Designing a minibinder against a halobacterial cupin

An arginine stands out at this site, a long, charged side chain on a strand otherwise made largely of leucine, tyrosine and valine. The strand belongs to a cupin from Halobacteria, and the sequence used may be a single domain of that protein. The binder is a minibinder of 89 residues.

Target: MRSSTATPASGGRSSPRPEGNEEAVYVLAGSGRLRTPAGELPLEPGDYAALPAGREGAHRVVNDGDDSLRYLVVSTMVTPDVTVYPDSDAVGVFTGAAPGGEGDRPVHGYFPRSAAVDYWTEVATGAEGESEGEGD

Starting binder: MLRIRVRMLPLPNPPSPQRIRKGSLLLRFFEQDPGDETPEYIAEAPINDEDFDTEYGGSNEYELLIELFDEDRPDDPIIQRSIPIRYEN

Modelled complex:
Amino acid sequence: MRSSTATPASGGRSSPRPEGNEEAVYVLAGSGRLRTPAGELPLEPGDYAALPAGREGAHRVVNDGDDSLRYLVVSTMVTPDVTVYPDSDAVGVFTGAAPGGEGDRPVHGYFPRSAAVDYWTEVATGAEGESEGEGD
Amino acid sequence: MLRIRVRMLPLPNPPSPQRIRKGSLLLRFFEQDPGDETPEYIAEAPINDEDFDTEYGGSNEYELLIELFDEDRPDDPIIQRSIPIRYEN
């Protein structure tokens, strides 16, 4: 039963957050709340919330109302980028084609943060060149 | 099937316009029902420089007209919203 599926812990789950792309939320219909490191904000139709790149843009959308909450997320399309998935403690890496764009992504994948290794330990145990210093 | 389309239309003197940097952007539409832990992703569309209305000379202030529509009924959008913007470098 150790499925990687999320187990609910409270209202809503943390949204993925890009480290290099800025985002904004525009509420179209319904109501709810937006939780960020700076605090909790109500969401009503027409509301706008800017989400900086990185930790300051961490957020969670909660619908504690009675109707469906409908919203847009507008994001920049910069590559390369890294996206943090806080609830699964993972990162996504994207190179080449931008989010939503077309084309190859020479380095692309999702990795648990627990897979991290010490740079010099791994480089020292292998021949130089095996851990390639640049991800392309 | 639901789709998003976006147009940038002239909007002189918009109230409290949102700053949008020049360059391509990605819009994603989400719906989250009461009590759901995660939103449902519904649709996405990029906003490219080619979608920019170049006939709006001299001004960088627009409305961003966003329409959610069913492909089978493209002339009858389900949601139509305007967001005042300032498009700049």

Every structure and every change in binding described here is computed, and none is measured.

In the starting model, the binder's third strand pairs with that target strand. Binder Leu26, Arg28, Phe30 and Gln32 make backbone hydrogen bonds to target Ser75, Val73, Tyr71 and Leu69, respectively. Between them, binder Leu25, Leu27, Phe29 and Glu31 point toward a surface running from the target's Thr76 past Val74 and Leu72 to the arginine, Arg70. Each round makes one or two swaps in the binder and compares the result with the incumbent, the best design so far.

Round 1 makes L27K, and the design ranks far lower. Binder Leu27, in the paired strand, rests against target Val74. With lysine there, the model cannot place the binder with any confidence, so there are no new contacts to read. A likely reason is that a charged group is costly to bury against a valine, which offers nothing in exchange for the water it loses.

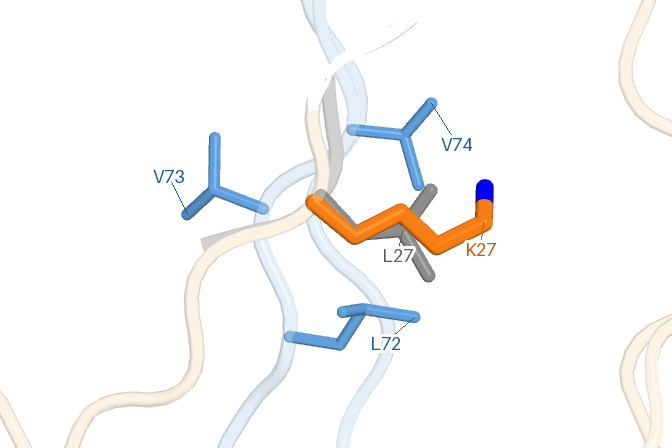
L27K beside target Leu72, Val73 and Val74, with the old side chain in gray, the new one in orange and the target's residues in blue. Here and below, any dashes link polar atoms that lie close in one sampled model; the discussion ignores those that don't recur across predictions.

Round 2 tries L25Y/L26M. Predicted binding is much weaker. Binder Leu25 covers target Val74 and Thr76, while its neighbor Leu26 lies against target Met77 and Gly100. Again no reliable pose emerges. Tyrosine may be too bulky for the first spot, or methionine too flexible for the second, but the two effects cannot be separated.

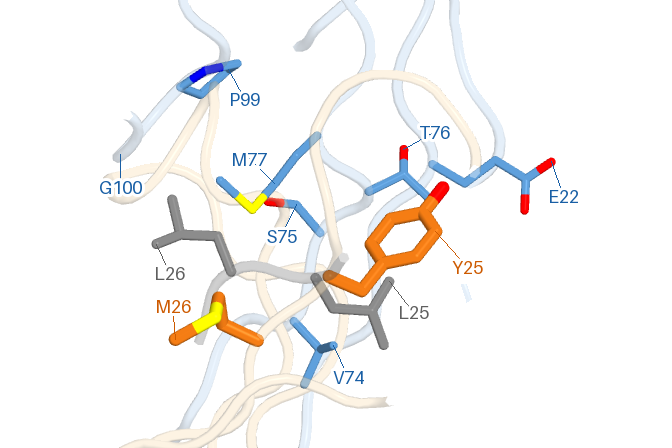
L25Y/L26M laid onto the earlier design's pose, near target Val74, Ser75, Thr76, Met77 and Gly100.

With E31P in round 3, the ranking is about level, and the starting design stays. Binder Glu31 forms a salt bridge with target Arg70 and touches Ser68, whereas proline only grazes Leu69 and Arg70. The pose shifts: binder Gln18 leaves target Tyr48, and the binder's first residues pick up contacts near the target's N-terminus. These may offset the lost bridge, so the tie says little about what the bridge is worth.

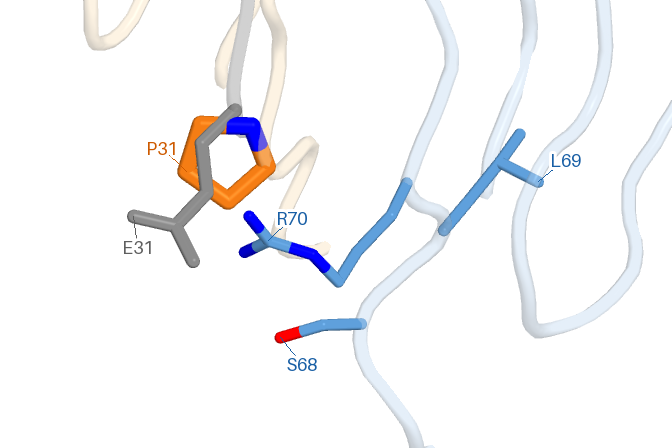
E31P with target Ser68, Leu69 and Arg70.

Round 4 brings F29V, and the modelled interaction gets stronger. Binder Phe29, in the paired strand, reaches target Leu28, Arg70 and Leu72, and valine keeps only Leu28. The contacts do not explain the gain. Valine's preference for strands may help, or the ring may have crowded the seam between the chains. This variant becomes the incumbent.

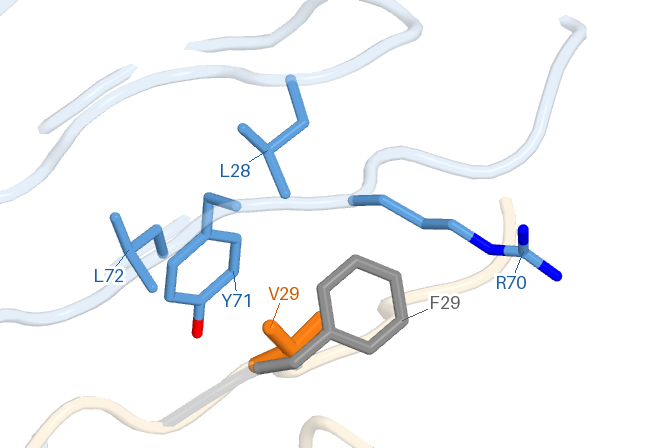
F29V among target Leu28, Arg70, Tyr71 and Leu72.

After S24V/Q32K in round 5, the binder is far less likely to bind, by the model. Valine at binder loop position 24 keeps serine's backbone hydrogen bond and contact with target Met77. At the other end of the paired strand, Lys32 keeps glutamine's hydrogen bonds but no longer nestles against target Val61, and it brings a positive charge close to target Arg60. Binder Glu37 also loses its salt bridge to target Arg13. Repulsion is a plausible cause, though neither swap is tested alone.

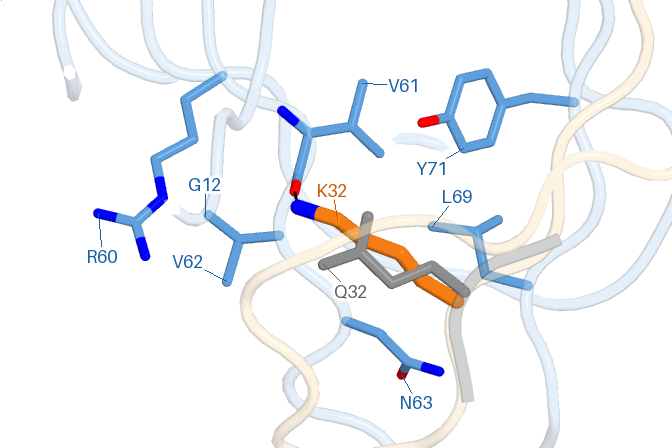
Q32K with target Arg60, Val61, Asn63 and Leu69.

Round 6 combines Q18A/I20F, both in the binder's second strand, and the result ranks higher. Alanine gives up glutamine's hydrogen bonds to target Tyr26 and Tyr48 but still touches Tyr48, which now hydrogen-bonds to the backbone of binder Pro17. Where Ile20 made no lasting contact, phenylalanine reaches target Ala24, Val74 and Thr76. Covering more nonpolar surface could explain the gain, although the credit belongs to the pair. Both swaps are carried forward.

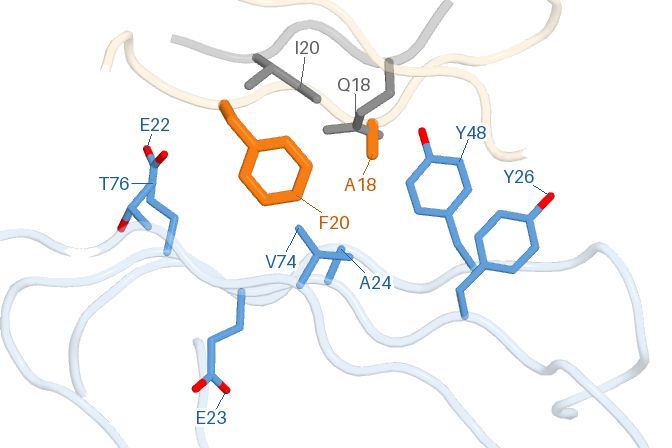
Q18A/I20F near target Ala24, Tyr26, Tyr48, Val74 and Thr76.

Round 7 tests S24P, which leaves predicted binding essentially unchanged. Like serine, proline in this binder loop touches target Met77 and keeps the backbone hydrogen bond to it, presumably through its carbonyl, since it has no amide hydrogen. Binder Phe20 slips off target Thr76, and binder Arg21 loses a salt bridge with target Glu22, at no evident net cost. Serine stays.

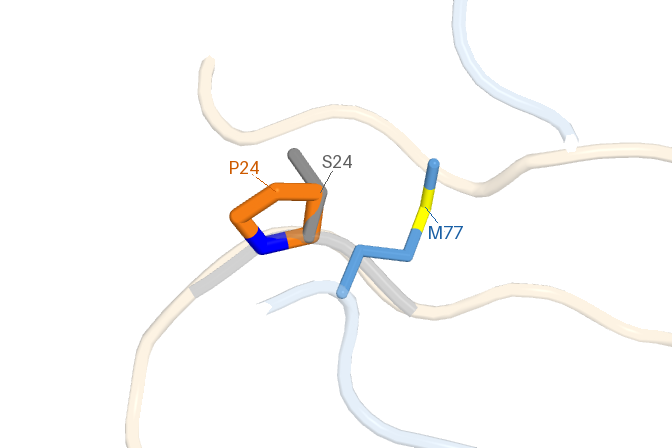
S24P beside target Met77.

L68I/I79A follows in round 8, and the modelled interaction weakens. Binder Leu68, in the fifth strand, leans on target Arg70, and binder Ile79, in the sixth, on target Leu28. Ile68 merely brushes Leu28, and Ala79 falls out of regular contact. Binder Leu27 also comes off target Val74. The outer strands probably brace the central pairing, though either swap could be responsible for the loss.

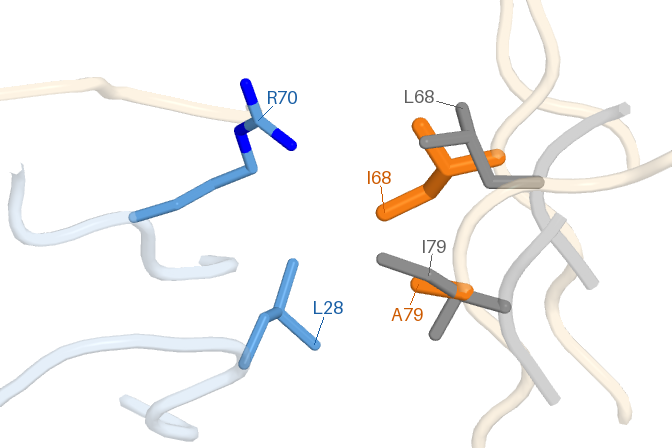
L68I/I79A with target Leu28 and Arg70.

In round 9, P34L/I83T ranks lower. Binder Pro34, just beyond the paired strand, fits against target Asn63, Gly65, Asp66 and Asp67. Leucine keeps only Asn63 and Asp66, and the backbone hydrogen bond from binder Gly35 to Asn63 disappears. In the sixth strand, Thr83 retains isoleucine's contact with target Tyr26 but not with Leu72. A less rigid loop and a smaller, more polar residue at 83 are both reasonable explanations.

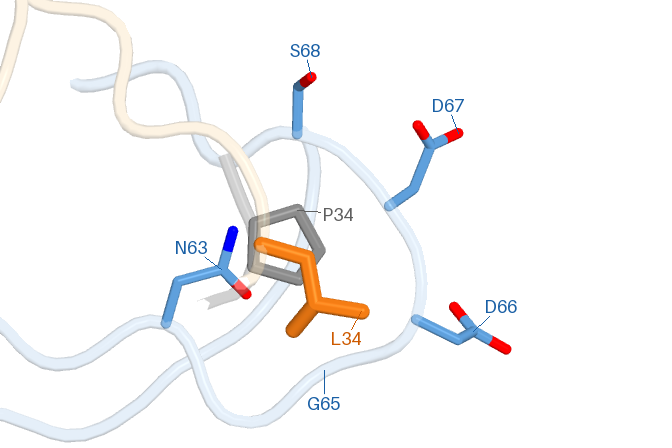
P34L against target Asn63, Gly65, Asp66 and Asp67.

Round 10 makes R28W, and predicted binding is weaker. The backbone hydrogen bond from binder position 28 to target Val73 survives, and tryptophan adds side-chain contact with Val73 and Ser75, so the contacts alone do not account for the drop. Arginine may suit the nearby target Glu23 better. The two form a salt bridge in the starting model, although not in this incumbent's.

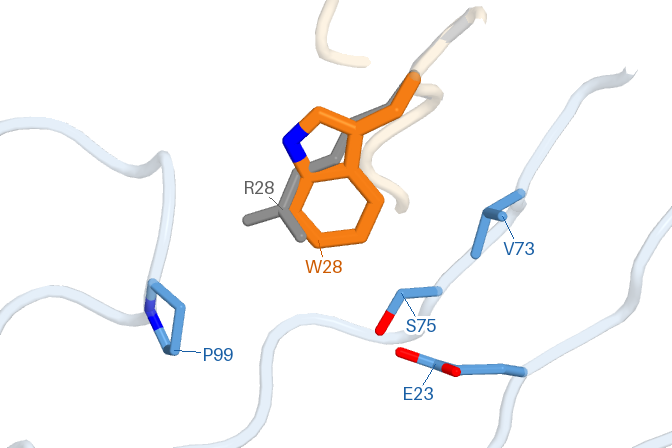
R28W with target Glu23, Val73 and Ser75.

Round 11 pairs A18I/P84F, and the design is more likely to bind, by the model. Binder Ile18 keeps alanine's contact with target Tyr48 and extends to Ala24, which binder Phe20 now releases. In the sixth strand, Pro84 only skims target Tyr26, and phenylalanine has no consistent partner on the target. Elsewhere, binder Leu26 gains target Pro99 and binder Val29 gains Arg70. A fuller nonpolar fit at 18 is the visible explanation, but removing a proline could also steady the sixth strand. Both swaps enter the incumbent.

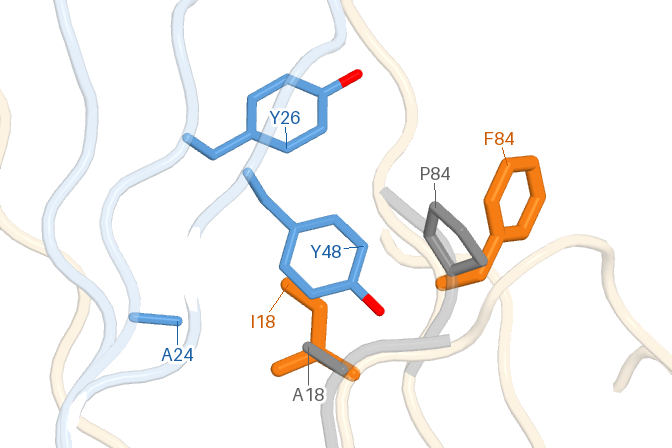
A18I/P84F near target Ala24, Tyr26 and Tyr48.

With L26S/E31D in round 12, the modelled interaction gets weaker. Binder Ser26 keeps the backbone bond to target Ser75 and the contact with Met77, but lacks leucine's reach to Pro99 and Gly100. Binder Asp31 preserves the salt bridge to target Arg70 while losing glutamate's hydrogen bond to Ser68. Each shorter side chain gives something up, and this round alone cannot say which loss matters.

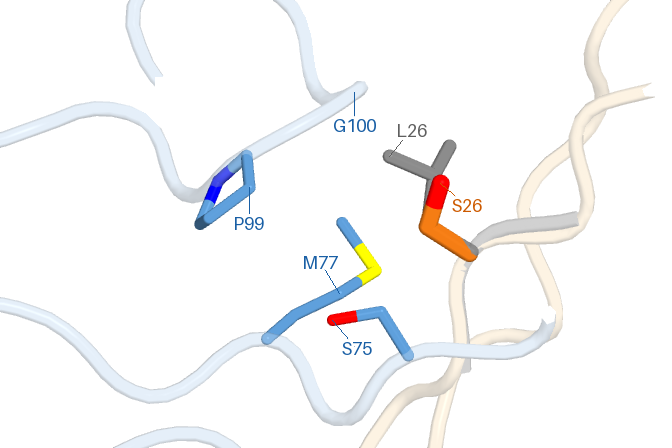
L26S with target Ser75, Met77, Pro99 and Gly100.

Round 13 tries I83L, and the ranking hardly moves. Leucine in the binder's sixth strand sits against target Tyr26 as isoleucine does, and a contact with target Arg70 passes from binder Val29 to Glu31. The tyrosine ring seems to accept either shape of aliphatic side chain. Isoleucine is retained.

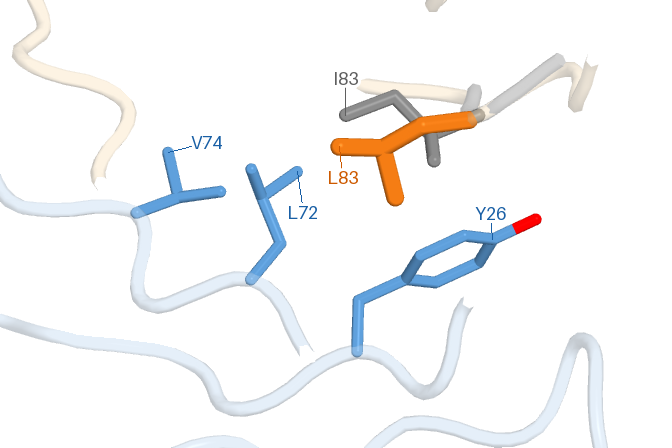
I83L near target Tyr26, Leu72 and Val74.

Round 14 takes E31D by itself, and predicted binding is about the same. As before, aspartate holds the salt bridge with target Arg70 and drops the hydrogen bond to Ser68, while binder Gln32 gains a hydrogen bond to target Tyr71. Glu31 stays. Because this swap is harmless alone, the decline in round 12 points to L26S, probably through the lost cover over target Pro99 and Gly100.

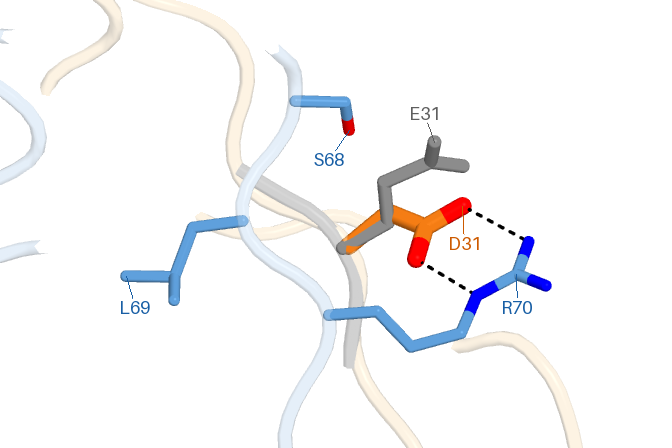
E31D beside target Ser68, Leu69 and Arg70.

L25E, in round 15, ranks far lower. Binder Leu25 spans target Val74 and Thr76, whereas glutamate touches Val74 and Ser75 and finds no salt bridge. The second strand loosens too, as binder Pro17, Ile18 and Arg21 lose contacts with target Tyr48, Ala24 and Gly20, respectively. As with lysine at 27, the likely problem is an unpaired charge against Val74.

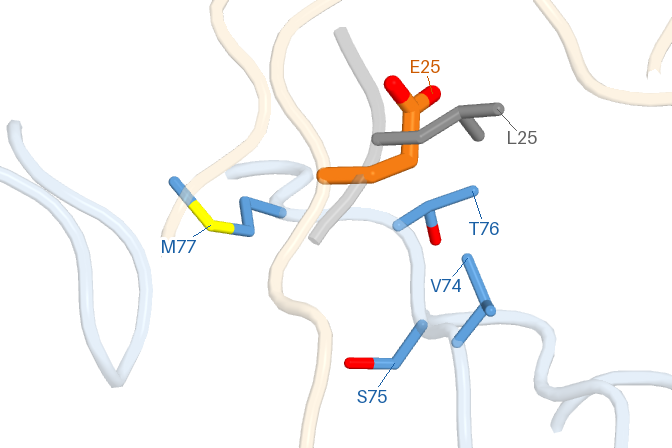
L25E with target Val74, Ser75, Thr76 and Met77.

Round 16 makes S24H/E44V, leaving the binder less likely to bind, by the model. Binder His24 keeps the backbone bond to target Met77 but loses serine's close fit against it. In the fourth strand, Glu44 has only a glancing contact with target Gly100, and valine has none that persists. Binder Pro46 also leaves Met77, and binder Leu26 leaves Pro99. This corner appears to open up, though which swap opens it is unresolved.

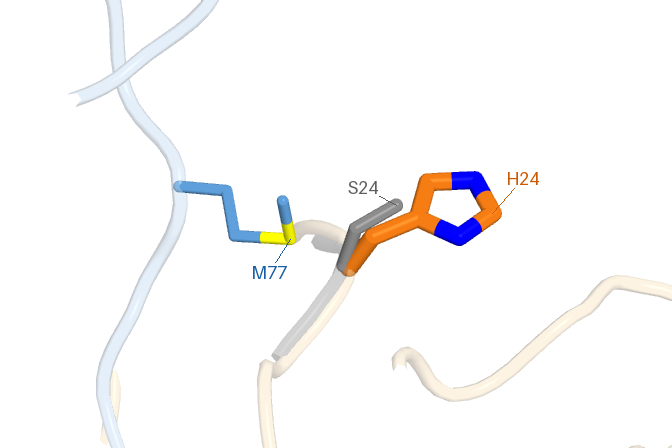
S24H beside target Met77.

In round 17 the swap is T38R, and predicted binding weakens. Binder Thr38, in the loop after the paired strand, is only marginally in contact with target Arg13. Arginine puts a second positive charge beside it, and the two probably repel. Binder Leu26, Val29 and Pro46 also lose contacts, so the effect may extend beyond the loop.

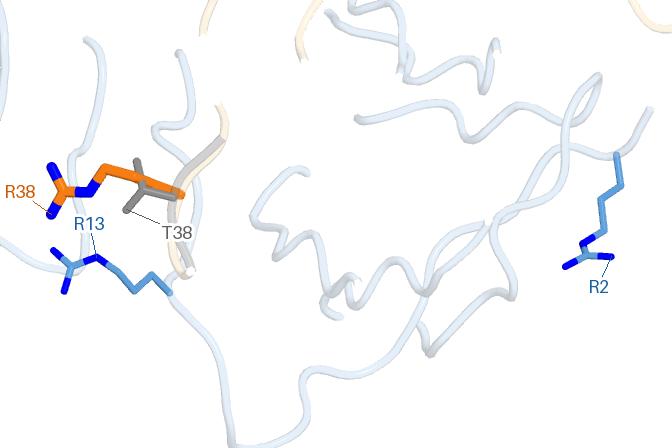
T38R with target Arg2 and Arg13.

Round 18 tests F20M, which ranks about even with the incumbent. Binder Phe20 lies against target Glu23, Val74 and Thr76, and methionine settles against Glu22, Val74 and Ser75. Both cover Val74, which suggests that nonpolar reach matters more here than an aromatic ring. Phenylalanine stays.

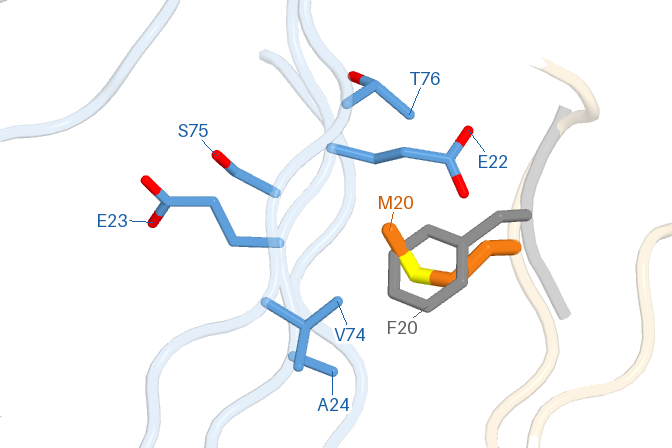
F20M among target Glu22, Glu23, Val74, Ser75 and Thr76.

The best design overall is the incumbent from round 11, which differs from the start by Q18I/I20F/F29V/P84F. It ranks far higher than the starting binder, and its interface is predicted with confidence.

Final binder: MLRIRVRMLPLPNPPSPIRFRKGSLLLRVFEQDPGDETPEYIAEAPINDEDFDTEYGGSNEYELLIELFDEDRPDDPIIQRSIFIRYEN

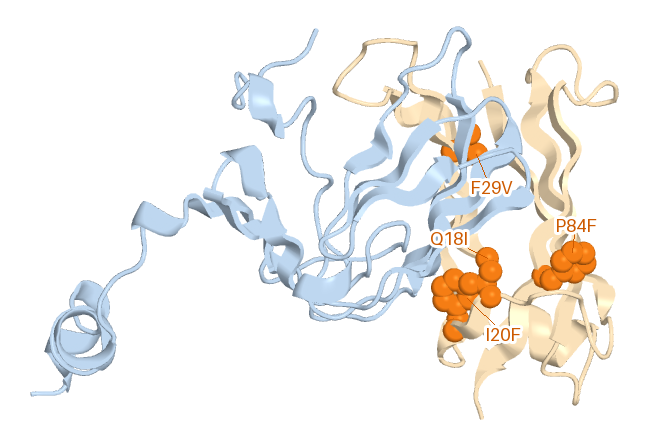
The whole final complex, with the target in pale blue, the binder in pale orange and the side chains that differ from the start as orange spheres.

Against this target, the predictions favor a binder strand paired backbone to backbone along target Leu69 to Ser75, with nonpolar side chains gathered around Val74. That means leucine at binder positions 25 and 27, and a long hydrophobic residue, phenylalanine or methionine, at 20. Binder position 26 needs enough reach to cover target Met77, Pro99 and Gly100, as leucine does. At 29 the compact valine is preferred to phenylalanine, and at 28 arginine to tryptophan. Either acid at 31 can pair with target Arg70, and even proline ties in a shifted pose.

Around that core, the favored design sets binder Ile18 against target Ala24 and Tyr48, and isoleucine or leucine at 83 against target Tyr26, with serine or proline at 24. It keeps binder Gln32, Pro34, Leu68 and Ile79, although the evidence for these, as for Ile18, comes from paired swaps. The predictions argue most strongly against a charged side chain at binder position 25 or 27, facing Val74. They also disfavor shrinking Leu26 to serine and placing a positive charge beside target Arg13 or, less certainly, Arg60.